# Designing a minibinder against a Pseudomonas syringae group relaxosome component

The target is a relaxosome component from the Pseudomonas syringae group.

Target sequence: MKNADTSGKKVHIIRFRLTQDEMAQFDDMIKRAGCSVSDFFRKLILNQLPVFREFTGFKRRIVFIVNKAGNNISQLAYIAKAASDRGIITDSVRDKWYETLMVIESILLAGIDHAD

Starting binder sequence: SEKIKYLKEEIKEHFKKYKENMKELGVDVEEVLEDYGFDEEELENLKVDISEEELREMVKSAFKEGSDDAVLKAFYILNLYAVSKTVALLEEEE

Here is the predicted structure of the unmutated complex.
């Protein structure tokens, strides 16, 4: 078949089989890609990788920065627990304190999750 | 009560150490305050006026931009908000 007039059309079918273990290596990647199985392997064959590597590195960079900057939320949680154990604050105040910290953690995680 | 006042001072000292750590990572604290419109008194009293919704959008926007500067500034403000809400909670119990 001559492809001169069909440039950009998918006119060739390549068939192959993978074992279950071979396919399992890619299941998580394909799900994260949000593309079809065919699109994933076509990009792999054409060496058009990997938006995922750059995306993963970006999220890891954000996590690295957050870890390097310290964990103020965790330290506030320790202070709340210690104050509760010593009877300085009631269980009700401690629970409100933890609820506030959980909201703040949810904001951080949402930001990380939406980082593209 | 006297114990709650001591607890608030402990939290303020904890945040002071956190602020120094962020400065060592390259955060210009004065620039953050100017960029977000906080004054010196708000920082000193740890009483910033940011809504949860505003904070969510700020963190989301900074992390999408993704520069080290934007991420560090957003993380600093997130932690300042945490301390501010904690101090406000303890003041309600006084």
């Amino acid at each position: 078949m001559k492809n001169a007039d069909t440039s950009g059309k998918k006119v060739h079918i390549i068939r192959f089989r993978l074992t279950q273990d071979e396919m399992a290596q890619f299941d998580d990647m394909i799900k994260r890609a949000g593309c079809s199985v065919s699109d994933f392997f076509r990009k792999l064959i054409l060496n058009q990788l990997p938006v995922f590597r750059e995306f993963t590195g970006f999220k890891r960079r954000i996590v690295f920065i957050v870890n390097k900057a310290g964990n103020n939320i965790s330290q506030l949680a320790y202070i709340a627990k210690a104050a509760s154990d010593r009877g300085i604050i009631t269980d009700s105040v401690r629970d409100k304190w933890y609820e506030t910290l959980m909201v703040i953690e949810s904001i951080l995680l949402a930001g990380i999750d939406h980082a593209d | 009560s006297e114990k709650i006042k001591y607890l608030k001072e402990e939290i303020k000292e904890h945040f002071k150490k956190y602020k120094e750590n962020m400065k060592e990572l390259g955060v210009d604290v004065e620039e953050v305050l100017e960029d977000y419109g906080f004054d010196e008194e708000e920082l000193e009293n740890l009483k910033v006026d940011i809504s949860e919704e505003e904070l969510r959008e700020m963190v989301k926007s900074a992390f999408k931009e993704g520069s080290d500067d934007a991420v560090l500034k957003a993380f600093y403000i997130l932690n300042l908000y945490a301390v501010s809400k904690t101090v406000a909670l303890l003041e309600e119990e006084e």

All structures and binding outcomes described here come from calculation, and none has been measured.

## Helix 1 near target A83 and W97

L7S, early in the binder's first helix, is predicted to bind far worse than the starting design. The leucine rests against target A83 and W97, a nonpolar surface that suits its branched hydrocarbon. With serine, the calculation finds no reliable placement for the binder, so there are no new contacts to compare. A small polar side chain probably leaves too much of this patch uncovered.

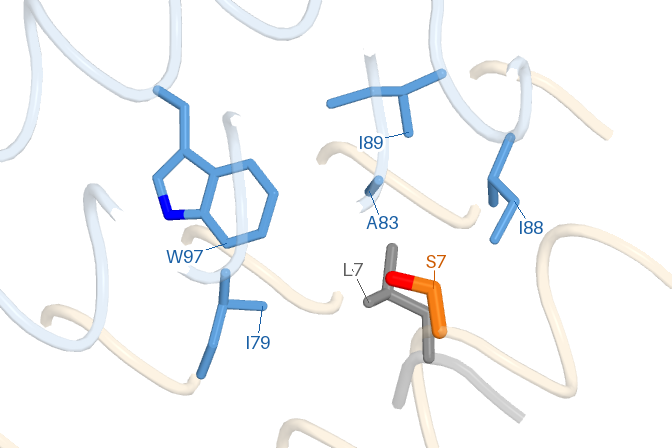
The L7S replacement is shown with target I79, A83, I88, I89 and W97, with the old side chain in gray, the new one in orange and target residues in blue. Dashes in these pictures mark polar contacts in a single prediction; the text follows the consensus of the predictions, so the two can differ.

L7I, at the same position, is disfavored by the calculation. Isoleucine keeps the contact with target A83 but touches I88 in place of W97, while binder E10 gains a contact with target I79. Leucine and isoleucine are alike in size and hydrophobicity, so shape appears to matter here too. The starting sequence remains the working design.

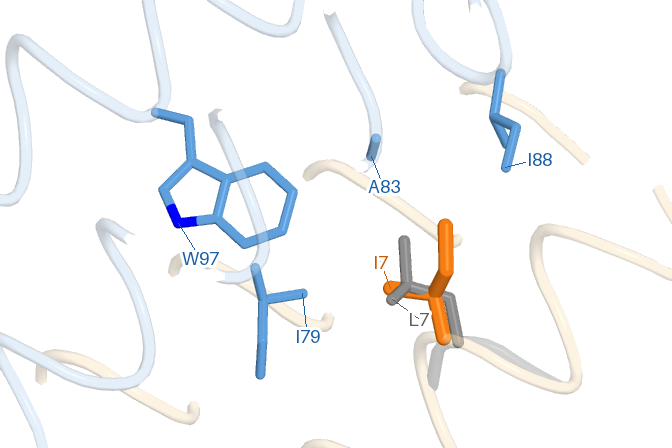
L7I is shown beside target I79, A83, I88 and W97, with the old binder laid onto the new pose.

## Helix 5 opposite target I65 and A69

With F75D, in the binder's helix 5, computed binding goes up by a large margin. The phenylalanine lies against target V66, A69 and L108, whereas the aspartate only grazes them. Helix 1 adjusts as well: binder E10 reaches target I79, Y18 meets target A69, and N21 adds a hydrogen bond to the backbone of target K68, although L25 loses its contact with A69.

An aromatic ring would normally suit such nonpolar neighbors better than a charge. One reading is that the ring crowds the interface and its removal lets helix 1 settle more closely, but this variant cannot separate size from charge. F75D is carried into the working design.

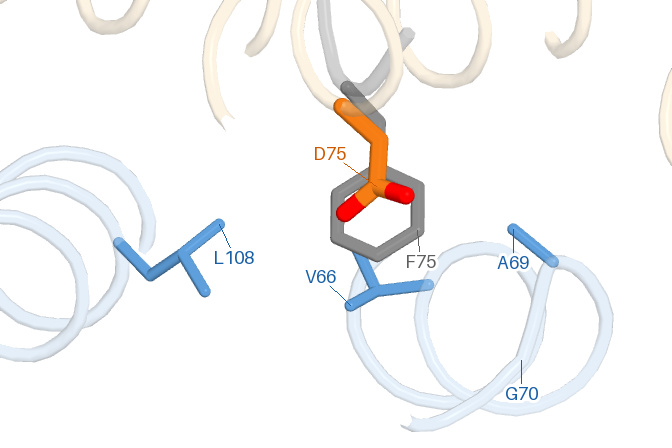
F75D is shown with target V66, A69, G70 and L108.

V71L, one turn earlier in helix 5, makes the modelled interface deteriorate sharply. Valine sits against target I62 and I65, while leucine keeps I65 and trades I62 for R61. Binder D68 and D75 pick up contacts with target R61 and K68, respectively. However, binder Y18 leaves target A69, and N21 loses its hydrogen bonds to the backbone of target K68 and A69. The extra bulk seems to shift the binder enough to disturb helix 1, and valine stays.

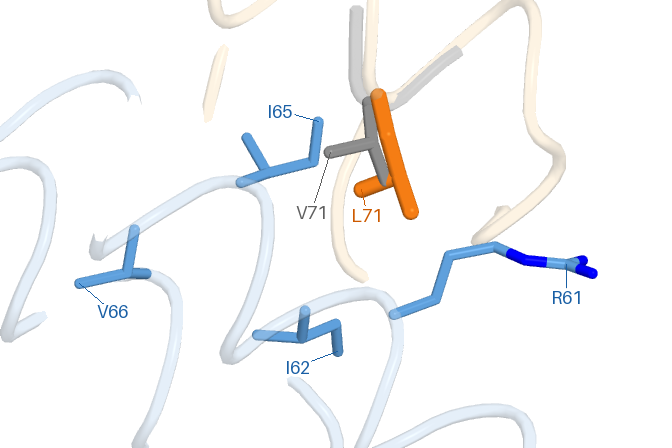
V71L is shown with target R61, I62, I65 and V66.

## The tip and body of helix 5

E93L, at the binder's C-terminal tip, leaves computed binding about the same and is not kept. Glutamate and leucine both touch target V93, so a more hydrophobic partner for that valine brings no evident gain. Binder L7 also swaps target W97 for I88 in this model, which suggests that the same swap is not the whole explanation for the L7I result.

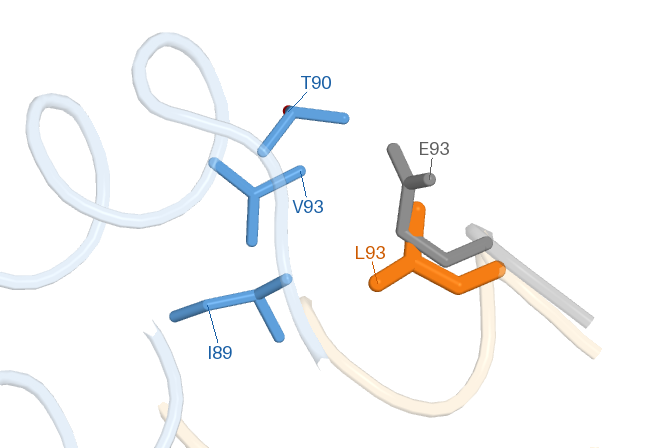
E93L is shown with target I89, T90 and V93.

V71M, back in the early part of helix 5, is predicted to bind much worse than the working design. Methionine keeps target I62 but loses I65, the reverse of what leucine does. In helix 1, binder H14 gains target L76 and I11 loses target I79. Neither longer side chain bridges the target's isoleucines as valine does, which points to a site made for a compact residue.

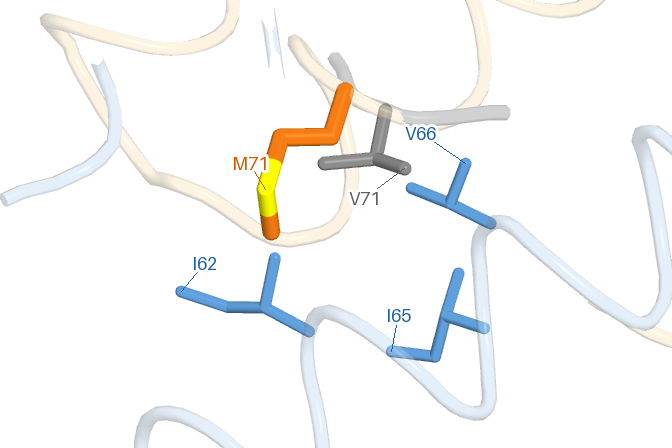
V71M is shown with target I62, I65 and V66.

L78F, in the middle of helix 5, is expected to hurt. Leucine nestles against target I104, I107 and L108, and the ring gives up I107 while reaching target I73. The binder's helix 4 is affected too: R56 loses its hydrogen bond to target S106, V59 loses target I107, and E52 moves from target V103 to I107. New contacts from binder H14 to target N72 and from binder K85 to target I104 do not make up the difference. The rigid ring probably fits this aliphatic surface less well, and leucine is retained.

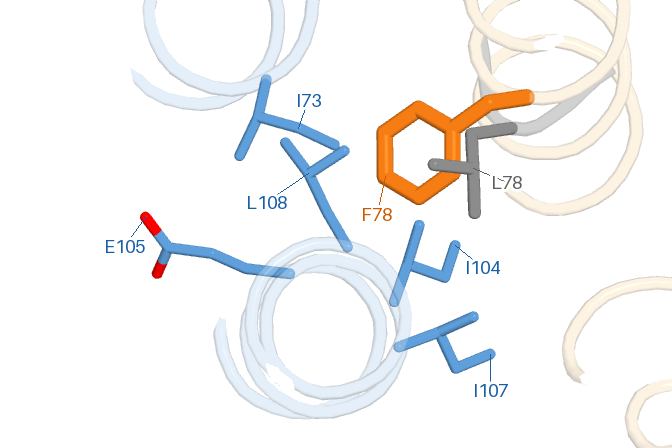
L78F is shown with target I73, I104, E105, I107 and L108.

For E93A, at the tip of the helix, the calculation shows no clear preference. Alanine is almost out of reach of target V93, which the glutamate touches, so that contact appears to contribute little. The working design is unchanged.

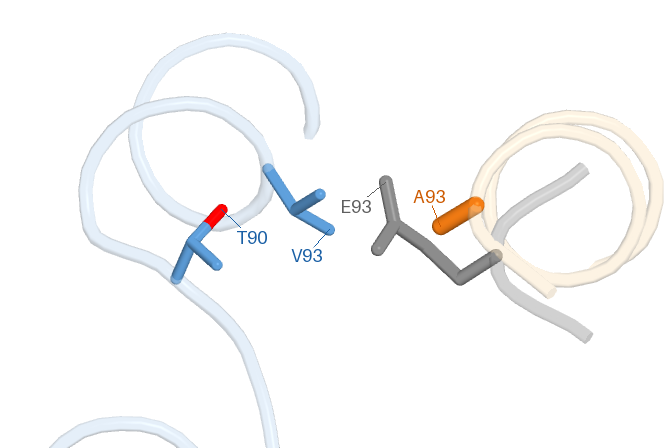
E93A is shown with target T90 and V93.

## Helix 4 and the start of helix 5

E52Q, near the start of the binder's helix 4, is predicted to bind about as well as the working design. Glutamine lies against target V103 just as glutamate does. The two side chains are similar in shape, and the negative charge seems unimportant beside this valine. The replacement is not adopted.

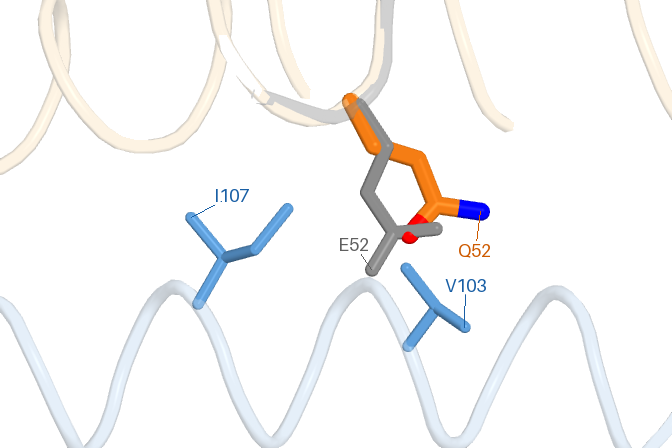
E52Q is shown with target V103 and I107.

D68M, at the start of helix 5, is neutral in the calculation. Aspartate forms a salt bridge with target R61 and touches I65. Methionine gives up the salt bridge, keeps I65 and adds target K68. Meanwhile, the backbone of binder G66 forms a hydrogen bond with target R61, and binder L72 reaches target A69. These gains may offset the lost charge pair, or the pair may be worth little to begin with. Aspartate stays.

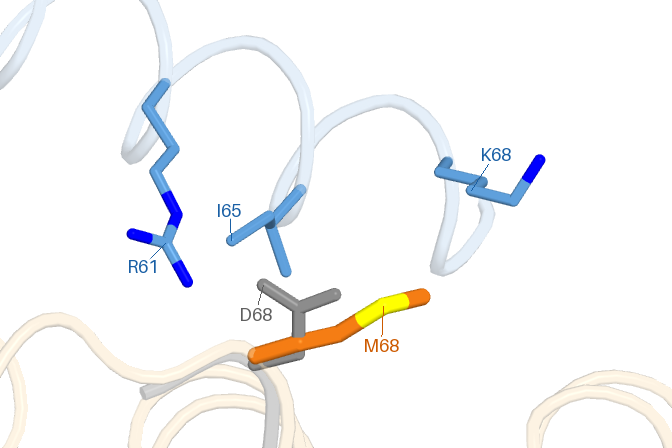
D68M is shown with target R61, I65 and K68.

## Around target L76, I88 and W97

T86I, in the later part of helix 5, is favored by the calculation. In the working design, threonine touches target W97, and isoleucine keeps that contact while extending to target L76. Binder H14 gains contacts with target N72 and L76, as binder I11 withdraws from target L76 and I79. Trading a hydroxyl for more hydrocarbon plausibly fills the space between the target's leucine and tryptophan, though the rearrangement of helix 1 may also contribute. T86I joins F75D in the working design.

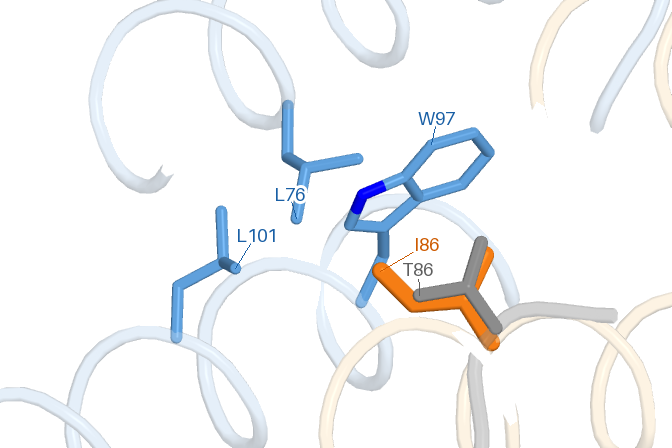
T86I is shown with target L76, W97 and L101.

K3E, near the binder's N terminus, makes no appreciable difference to computed binding and is set aside. Both residues lean on I88, in a target loop. Since reversing the charge has so little effect, the contact probably relies on the hydrocarbon stem that the two side chains share.

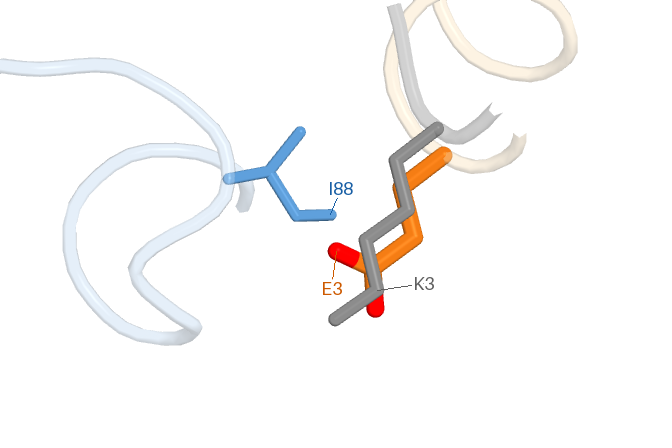
K3E is shown with target I88.

With H14F, in the middle of helix 1, the modelled interface holds steady. Histidine forms a hydrogen bond with target N72 and also lies against Q75, L76 and I79. Phenylalanine still covers N72, Q75 and L76 but cannot make the hydrogen bond, and it leaves target I79 to binder I11. Either ring appears able to cover this partly polar surface. Histidine is kept.

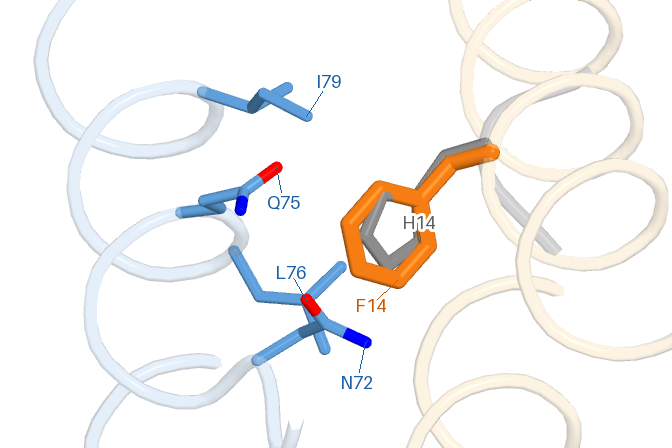
H14F is shown with target N72, Q75, L76 and I79.

I86S, in helix 5, is predicted to bind about as well as the isoleucine version. Serine loses target L76 but stays against W97 and forms a hydrogen bond with it. Binder I11 regains target L76 and I79, and L7 also reaches I79, while H14 loses target L76 and N72, including its hydrogen bond.

Hydrophobic bulk alone therefore cannot explain position 86. The site may accept either nonpolar filling or a small hydrogen-bonding residue with helix 1 covering L76, but the contacts do not fully explain why threonine trails isoleucine when serine does not. Isoleucine remains in the working design.

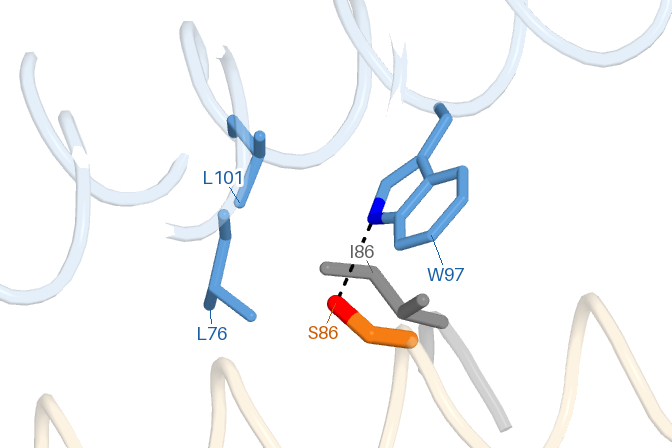
I86S is shown with target L76, W97 and L101.

## Along the target helix from V93 to A110

L78P, in the middle of the binder's helix 5, sends computed binding down steeply and is discarded. Leucine covers target I104, I107 and L108, but the proline variant yields no trustworthy model of the complex. Proline lacks leucine's reach and the backbone NH needed for helical hydrogen bonding, so it may distort the helix as well as uncover the patch.

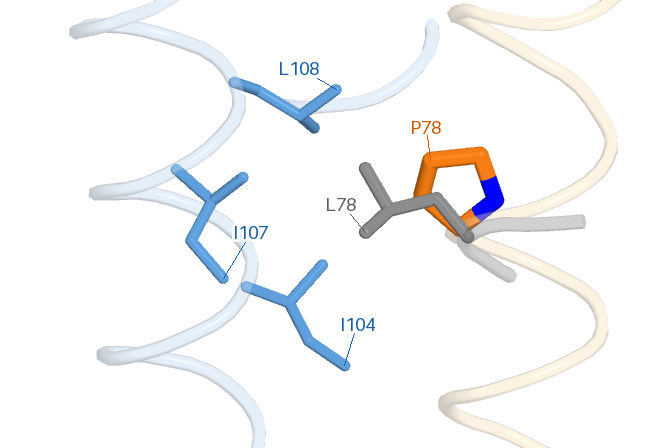
L78P is shown with target I104, I107 and L108.

R56M, in helix 4, is expected neither to help nor to hurt. Arginine forms a hydrogen bond with target S106 and lies along I107. Methionine keeps I107 and gains target A110 while losing the hydrogen bond. A long side chain over I107 seems sufficient, with either a polar or a nonpolar end. Arginine is retained.

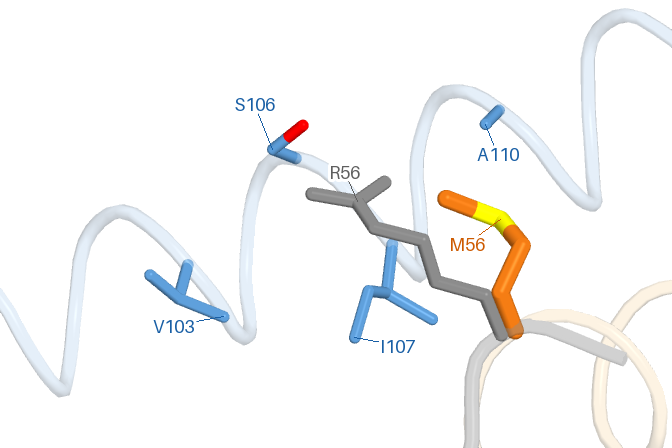
R56M is shown with target V103, S106, I107 and A110.

E93K, at the tip of helix 5, is also predicted to leave binding essentially unchanged and is not carried forward. Lysine touches target V93 as glutamate does. With acidic, basic, small and hydrophobic residues all faring alike, this position appears to have little influence.

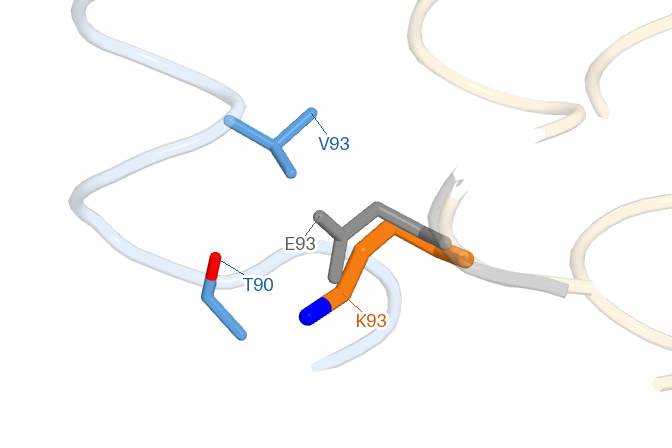
E93K is shown with target T90 and V93.

## The complete design

The best design carries F75D and T86I, and the larger predicted gain comes with F75D. It is predicted to bind far better than the starting design, and its interface is modelled with confidence.

Final binder sequence: SEKIKYLKEEIKEHFKKYKENMKELGVDVEEVLEDYGFDEEELENLKVDISEEELREMVKSAFKEGSDDAVLKADYILNLYAVSKIVALLEEEE

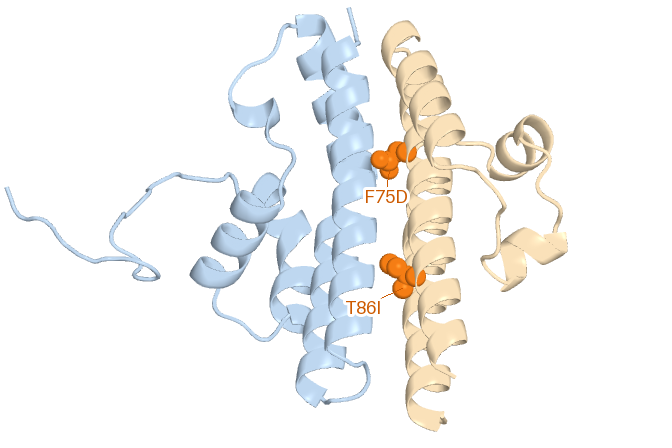
The whole final complex is shown with the target in pale blue, the binder in pale orange and the side chains that differ from the start as orange spheres.

## What this target wants from a binder

The predictions favor aliphatic side chains that closely fit the target's hydrophobic patches. Among the binder positions tested, the interface depends most on L7 against target A83 and W97, V71 against target I62 and I65, and L78 against target I104, I107 and L108. They disfavor serine or isoleucine at 7, longer side chains at 71, and phenylalanine or proline at 78.

At binder position 75, facing target V66, A69 and L108, the calculation strongly prefers aspartate to phenylalanine, possibly because this region needs room. At 86, beside target L76 and W97, it prefers isoleucine to threonine, and serine performs about as well as isoleucine.

Binder positions 3, 14, 52, 56, 68 and 93 tolerate the replacements tried, including those that remove a hydrogen bond or salt bridge. Binder F63 and L89 also cover mostly hydrophobic target surface, and N21 forms hydrogen bonds with the target backbone, but none of these is tested directly. Overall, the predictions favor preserving the fit at 7, 71 and 78 and avoiding extra bulk in the first half of helix 5.